Nanobody design against a DUF4160 domain-containing protein from Chitinophagaceae

Target sequence: MPTLHLFEGIKVEVYSRDHLPPHVHVRYGGDEALLEIQSGAILAGHLPVSVLRKCRKWMKEDGITAWLLQNFYVLNPGLKK

Starting nanobody, numbered sequentially along the chain: QVQLQESGGGLVQAGGSLRLSCVASGRTDSNNNSVWFRQAPGKERKFVAAINDDDTSYAESVKGRFTISRDNAKNTVHLQMNSLKPEDTAVYYCHSLFAGLGAAYWGKGTQVTVSS

The predicted pose of the binder on its target:
């Protein structure tokens, strides 16, 4: 699964053959969560609060949300509306 | 395996232009999302522009000045940088996610230095 971002031990990945709503898989140590790209909401799993804050802050940086959506739909073209 | 190689960086005066290229070699896939990031000294990598087929996106700080484009025949992504400012000084990296390969790759970066 492609890693789109790696920082401070946090991996942000996108998967093919996945499902809506558009989301990333975030891994930190043994923890994993699915975060909705547009809202940053946890769809499944868990992460430490400090890791969640860092991910959400990064995802809101200029252009990142749009870039994550582009990557999600490149890997999941059948899900594009 | 894919390798990404950036070129076109250099030293330019403020107000000038540069054109960056990112050439993909090896086993590539035309179904990809390509992106330019940049990293200024002491800062984290920041998004600049991305392209997937006809879909483009830009950071607000570069809109109207930078244009991303793709030449699929040459497996090359370009970044045309106009009206350059000292704050555009950074190492510029390309990154491409290849859907058919299920993999993403980074280039090694090219330095852009804009003098006032």
């Amino acid at each position: 699964m492609p890693t789109l971002h790696l920082f401070e031990g946090i991996k942000v990945e996108v998967y093919s053959r996945d499902h809506l709503p558009p989301h990333v898989h975030v891994r930190y140590g043994g923890d994993e969560a699915l975060l909705e790209i547009q809202s940053g909401a946890i769809l499944a799993g868990h992460l430490p609060v400090s890791v969640l804050r860092k991910c959400r802050k990064w995802m809101k940086e200029d252009g990142i949300t749009a870039w994550l959506l582009q990557n999600f739909y490149v890997l999941n073209p059948g899900l594009k509306k | 395996q894919v390798q990404l190689q950036e070129s076109g960086g250099g030293l330019v005066q403020a107000g000038g232009s540069l054109r960056l290229s990112c050439v993909a070699s090896g086993r590539t896939d035309s179904n990809n999302n390509s992106v330019w990031f940049r990293q200024a000294p002491g800062k984290e990598r920041k998004f600049v522009a991305a392209i997937n087929d006809d879909d483009t996106s830009y950071a607000e700080s570069v809109k109207g000045r930078f244009t991303i484009s793709r030449d699929n025949a040459k497996n090359t992504v370009h970044l045309q940088m106009n009206s350059l400012k000292p704050e555009d000084t950074a190492v510029y990296y390309c990154h491409s996610l290849f859907a058919g390969l299920g993999a993403a790759y980074w280039g090694k970066g090219t330095q852009v230095t804009v003098s006032s």

All structures and binding effects described here come from computation, not from measurement.

Step 1. With Y58L and A99F, the binder is predicted to bind far less avidly than the starting design. Beforehand, binder Y58 in CDR2 only grazes target D62, while A99 in CDR3 rests against target V74. The variant yields no reliable model of the complex, so there are no new contacts to inspect and neither replacement can be singled out. The starting design remains the current lead.

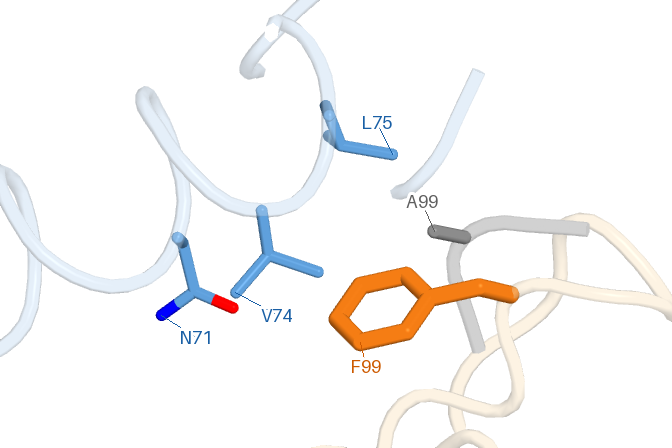
A99F near target N71, V74 and L75, with the old side chain in gray, the new one in orange and target residues in blue. These views use one predicted model apiece and draw its polar contacts as dashes; the description keeps to bonds found in a majority of the models.

Step 2. In the G102S variant, predicted recognition of the target is about equal to that of the current lead. G102 in CDR3 lightly brushes target M1 and P2, and serine is just as loosely engaged, with P2 and S16. Binder L97 adds a contact with target V74, to no evident benefit. The replacement is not kept.

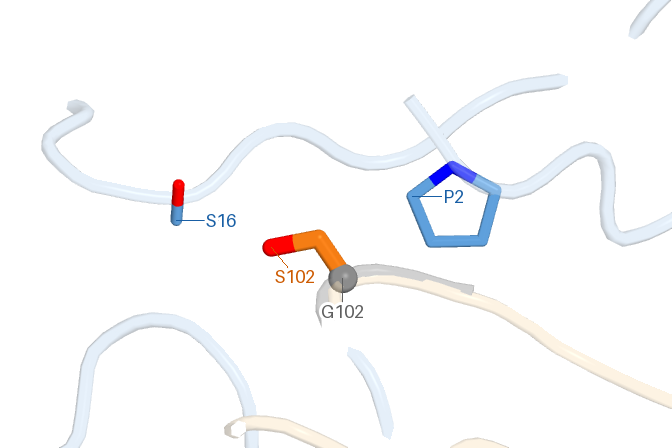
G102S shown with target P2 and S16.

Step 3. Computationally, the binder carrying A103V binds unfavorably compared with the current lead. A103 in CDR3 makes glancing contact with target P2, whereas valine has no consistent partner on the target. The branched side chain may fit this part of the loop less easily while offering no packing in return. Alanine stays.

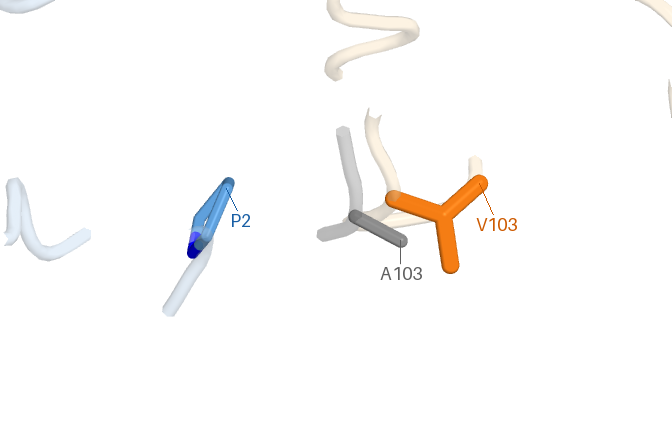
A103V shown with target P2.

Step 4. Predicted affinity with A50Y: a large decline from the current lead. A50 in CDR2 just reaches target W67 and Q70, and tyrosine presses against both, along with A66. Binder N52 gains a hydrogen bond to target Q70, and binder D54 a salt bridge to target K80. However, binder F47 loses its packing against W67, N52 leaves target V74, and binder S57 loses its hydrogen bond to Q70. The bulky ring seems to make its contacts at its neighbors' expense, and it is dropped.

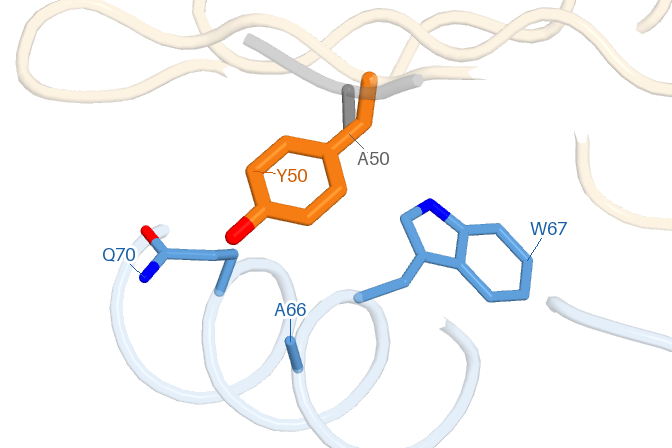
A50Y shown with target A66, W67 and Q70.

Step 5. For the A103Y variant, the computed verdict is strongly detrimental. Like valine, tyrosine gives up alanine's faint contact with target P2 and finds no lasting substitute. The hydrogen bond from binder S57 to target Q70 also disappears. These changes hardly explain so large a drop, but the two replacements together suggest that position 103 has little tolerance for bulk. The lead is unchanged.

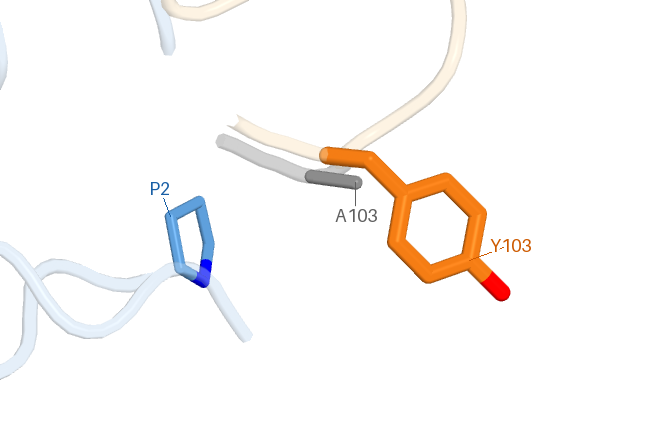
A103Y shown with target P2.

Step 6. With A50P and Y58H, the binder is expected to bind much as before. The marginal contacts of A50 with target W67 and Q70, and of Y58 with target D62, fade away. Binder N52 also leaves target V74, and hydrogen bonds are lost from binder S57 to Q70 and from binder E60 to D62, the latter involving the backbone. These interactions appear dispensable here, or are offset in ways the contacts do not show. Neither replacement is kept.

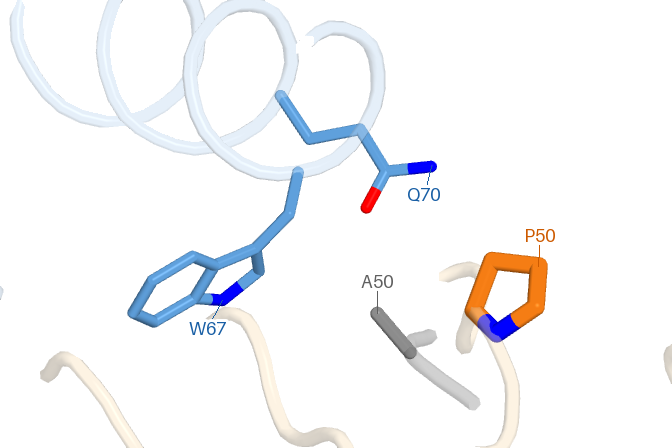
A50P shown with target W67 and Q70.

Step 7. In the V35I variant, predicted recognition is far poorer than in the current lead. V35 in CDR1 sits against the indole side chain of W67 on a target helix, and with isoleucine the binder cannot be placed on the target with confidence. Isoleucine is only one carbon larger, which suggests that there is little spare room beside the tryptophan. Valine stays.

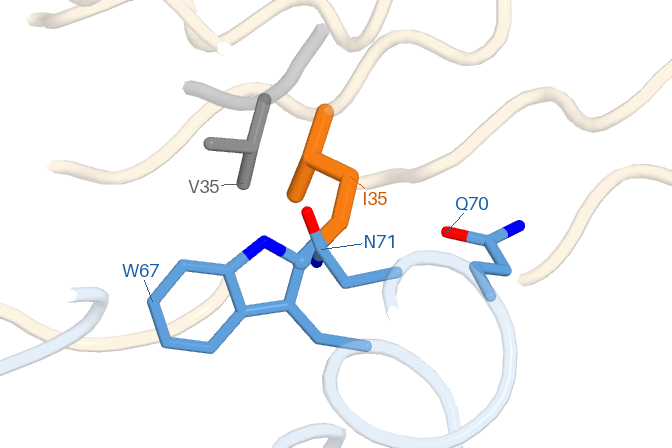
V35I shown with target W67, Q70 and N71.

Step 8. Computationally, the binder carrying S57I binds favorably compared with the current lead. S57 in CDR2 hydrogen-bonds to target Q70, whereas isoleucine lies against both A66 and Q70. Around it, binder N52 now packs against Q70, binder D55 gains a hydrogen bond to that residue, and binder D54 forms a salt bridge with target K80. A nonpolar side chain plausibly suits the methyl group of A66 and the carbon stem of Q70, while a neighbor supplies the hydrogen bonding. S57I is carried forward.

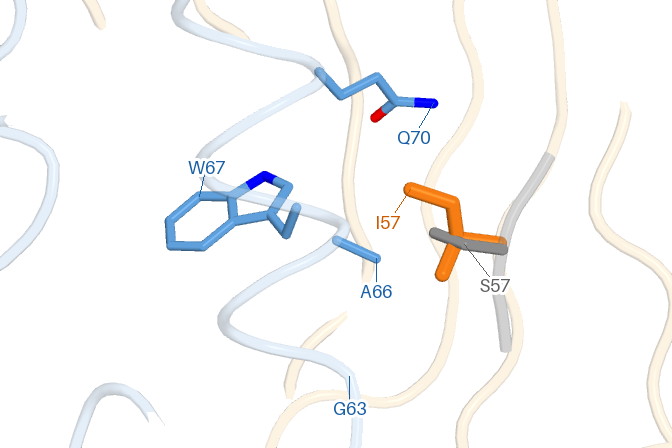
S57I shown with target G63, A66, W67 and Q70.

Step 9. Predicted affinity with G102A: no real departure from the current lead. Alanine skims target M1 and P2 just as glycine does. An added methyl group appears too short to make firm contact with the target's N-terminus, in line with the earlier result for serine. The replacement is not kept.

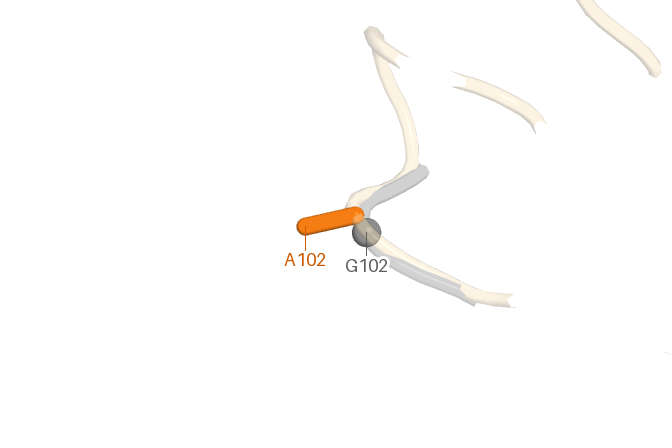
G102A, with no target residue close enough to be drawn.

Step 10. For the L97W variant, the computed verdict is strongly detrimental. L97 in CDR3 nestles among target P2, N71 and L75, where the N-terminus meets the helix. Tryptophan holds on to P2 and L75 but not N71. Binder A59 gains contact with target D62, yet binder N33 loses its packing against target Q70, binder F37 leaves target I64, and the D54 salt bridge to K80 breaks. Such scattered losses suggest that the large ring shifts the whole binder. Leucine stays.

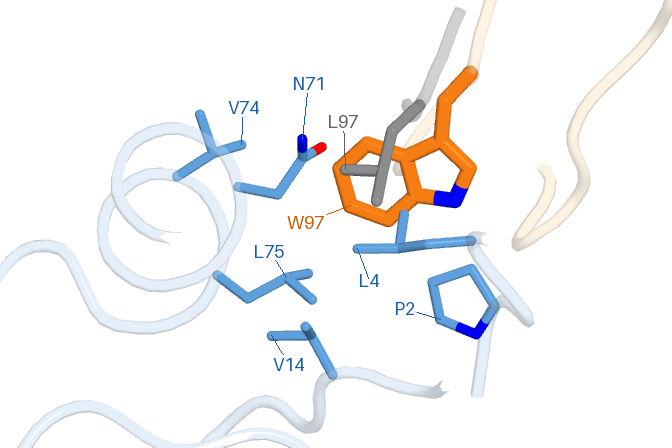
L97W shown with target P2, L4, V14, N71, V74 and L75.

Step 11. With N33V, the binder is predicted to bind more avidly than the current lead. N33 in CDR1 hydrogen-bonds to target Q70 and N71 and leans on Q70 and V74. Valine gives up those bonds and packs against Q70, N71 and V74. Hydrogen bonds at an interface must repay the cost of stripping water from polar groups, so a well-fitting nonpolar side chain may be the better bargain, particularly beside V74. N33V joins S57I in the lead.

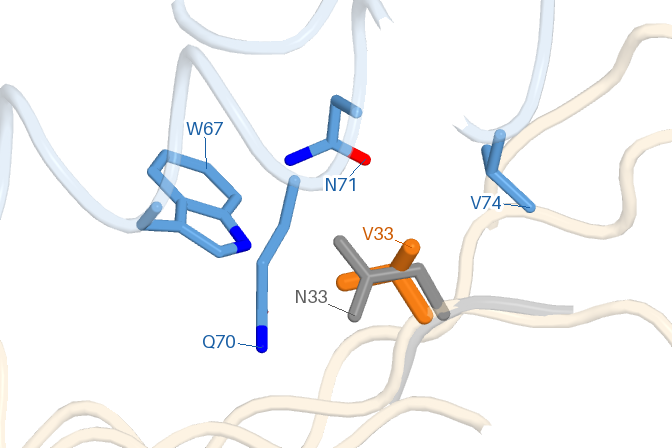
N33V shown with target W67, Q70, N71 and V74.

Step 12. In the variant with G100A and G102A, modelled recognition is about equal to that of the current lead. Position 100 in CDR3 has no stable contact with the target as either residue. A102 adds a faint touch of target L75 to those with M1 and P2, but none amounts to firm packing. Both glycines remain in the lead.

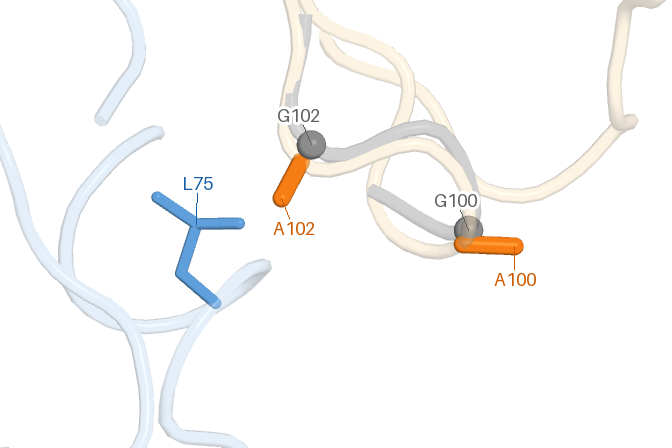
G102A and G100A shown with target L75.

Step 13. Computationally, the binder carrying G102V and A104G binds favorably compared with the current lead. Valine turns the loose approach of G102 to target M1 and P2 into real packing. Nearby in CDR3, A104 grazes target P2 and T3, and glycine grazes only P2. Binder D55 loses its backbone hydrogen bond with target Q70. Better coverage of the N-terminus is a plausible cause of the gain, but glycine may also help the loop settle, and the two effects are not separated. Both replacements are carried forward.

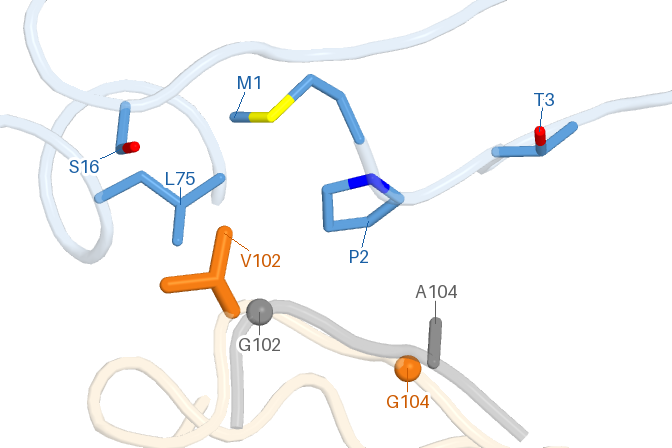
G102V and A104G shown with target M1, P2, T3, S16 and L75.

Step 14. Predicted affinity with A50P and D55S: a large decline from the current lead. Proline presses on target Q70, where alanine only brushes W67 and Q70. The hydrogen bond from D55 to Q70 gives way to a backbone one with serine, and binder I57 loses its packing against Q70. Disturbing the CDR2 cluster around this glutamine may be the cost. A50P is tolerated in step 6, but with a different partner and before I57 is present, so neither replacement can take the blame alone. Both are dropped.

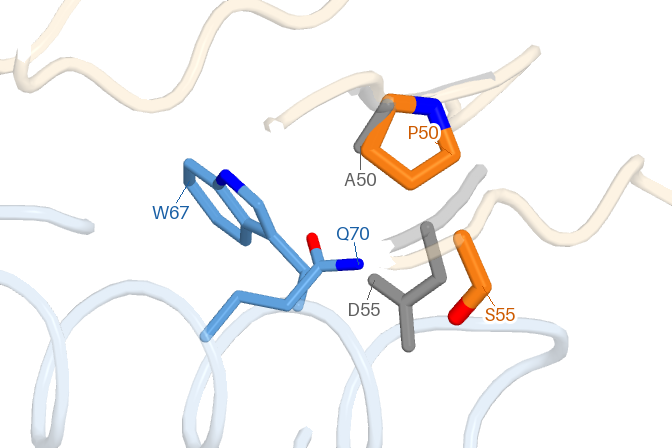
A50P and D55S shown with target W67 and Q70.

Step 15. For the variant with N31V and A99S, the computed verdict is detrimental. Position 31 in CDR1 loses its slight contact with target V74, and the packing of A99 against V74 loosens to a light touch of serine on V74 and L75. Binder N32 and A50 gain packing against target V74 and W67, respectively, but binder V102 loses its hold on target P2. A hydroxyl may suit this nonpolar patch poorly, although N31V could also contribute. The lead is unchanged.

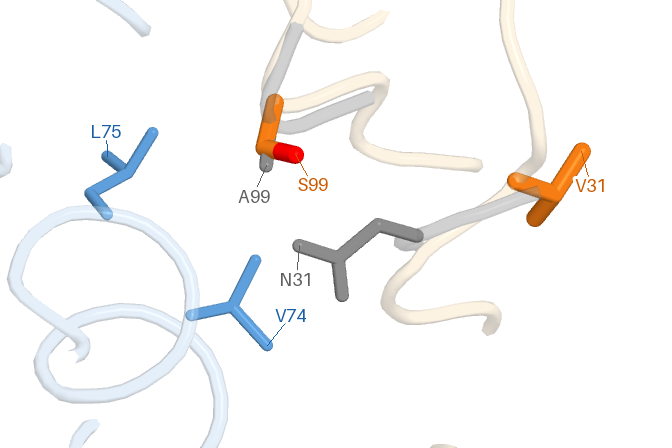
A99S and N31V shown with target V74 and L75.

Step 16. With V33T and L97M, the binder is expected to bind less avidly than the current lead. Threonine retains valine's contacts with target Q70 and V74 but loses N71. Methionine keeps leucine's contacts with target P2, N71 and L75 and also reaches L4 and V74, so wider contact does not guarantee a gain. The penalty could come from returning a polar group to position 33, from ordering the flexible methionine, or from both. Neither is kept.

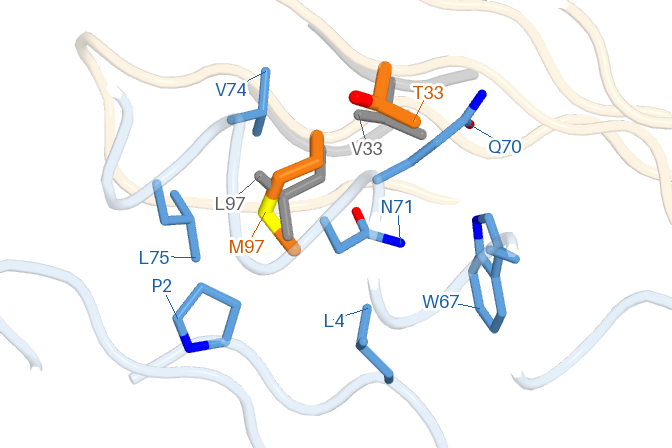
L97M and V33T shown with target P2, L4, W67, Q70, N71, V74 and L75.

Step 17. In the variant with N32S and V102I, predicted recognition roughly matches that of the current lead. Position 32 in CDR1 stays at the fringe of target V74 with either side chain. Isoleucine preserves valine's packing against target M1 and P2 and extends to S16. There seems to be room for the extra carbon but no clear reward, and the lead stays as it is.

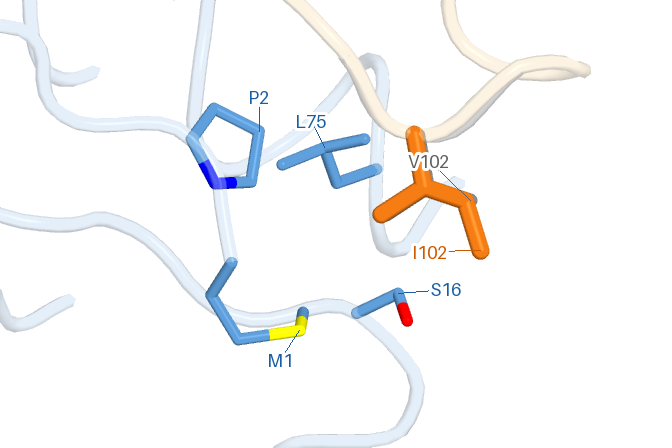
V102I shown with target M1, P2, S16 and L75.

Step 18. Computationally, the binder carrying V35A binds comparably to the current lead. Alanine still meets target W67, and binder H95 now packs against the tryptophan too, perhaps making up for the lost volume. Taken with step 7, this suggests that position 35 can shrink much more safely than it can grow. Valine is retained.

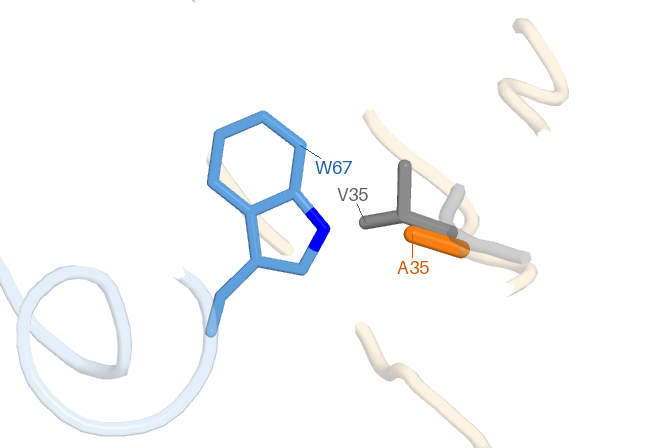
V35A shown with target W67.

Step 19. Predicted affinity with V102N: no real departure from the current lead. Asparagine keeps valine's packing against target P2 but not against M1. Neither the M1 contact nor a nonpolar side chain therefore seems essential, and the gain in step 13 may owe more to reaching P2, or to A104G. The replacement is not kept.

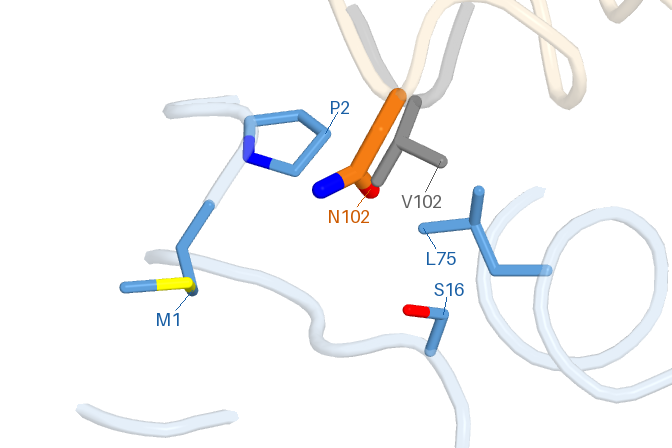
V102N shown with target M1, P2, S16 and L75.

The best design overall is the lead from step 13, which carries N33V, S57I, G102V and A104G. It is predicted to bind far better than the starting nanobody, and its interface is modelled with confidence.

Final sequence: QVQLQESGGGLVQAGGSLRLSCVASGRTDSNNVSVWFRQAPGKERKFVAAINDDDTIYAESVKGRFTISRDNAKNTVHLQMNSLKPEDTAVYYCHSLFAGLVAGYWGKGTQVTVSS

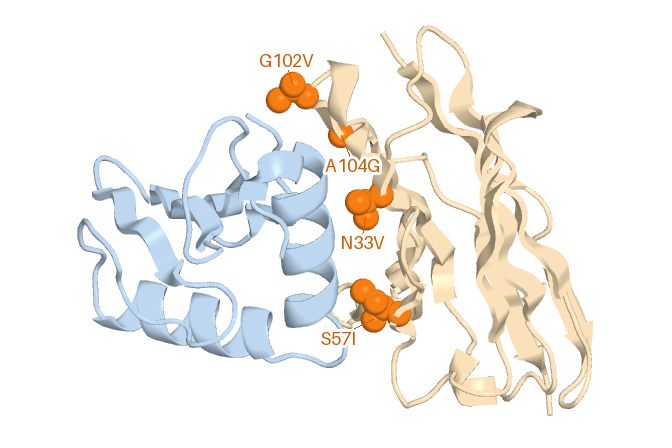
The whole final complex, with the target in pale blue, the binder in pale orange and the side chains that differ from the start as orange spheres.

Against this target, the predictions favor a binder that covers the helical surface from I64 to L75 with closely fitting, mostly nonpolar side chains. Binder V35 and the framework aromatics F37 and F47 gather around target W67, with both rings also meeting I64. Further along, binder V33 covers target Q70, N71 and V74, binder A99 rests on V74, and binder L97 spans P2, N71 and L75. The clearest predicted gains come from exchanging small hydrogen-bonding residues for branched aliphatic ones: valine at 33, and isoleucine at 57 against target A66 and Q70. At 102, the favored designs have a side chain long enough to pack against target P2, whether valine, isoleucine or asparagine, together with glycine at 104.

Polar contacts complete the modelled interface. Binder K46 and D54 form salt bridges with target E61 and K80, respectively, and binder E60 makes a backbone hydrogen bond with target D62. Binder D55 hydrogen-bonds to target Q70, with binder N52 packed alongside. No step tests any of these residues on its own.

Above all, the predictions favor avoiding extra bulk where the fit appears tight: isoleucine at 35, tyrosine at 50, tryptophan at 97, and valine or tyrosine at 103. They also disfavor the pairs Y58L with A99F, A50P with D55S, N31V with A99S, and V33T with L97M, though the responsible member of each is unknown. The favored replacements add snug packing while leaving the surrounding contacts largely in place.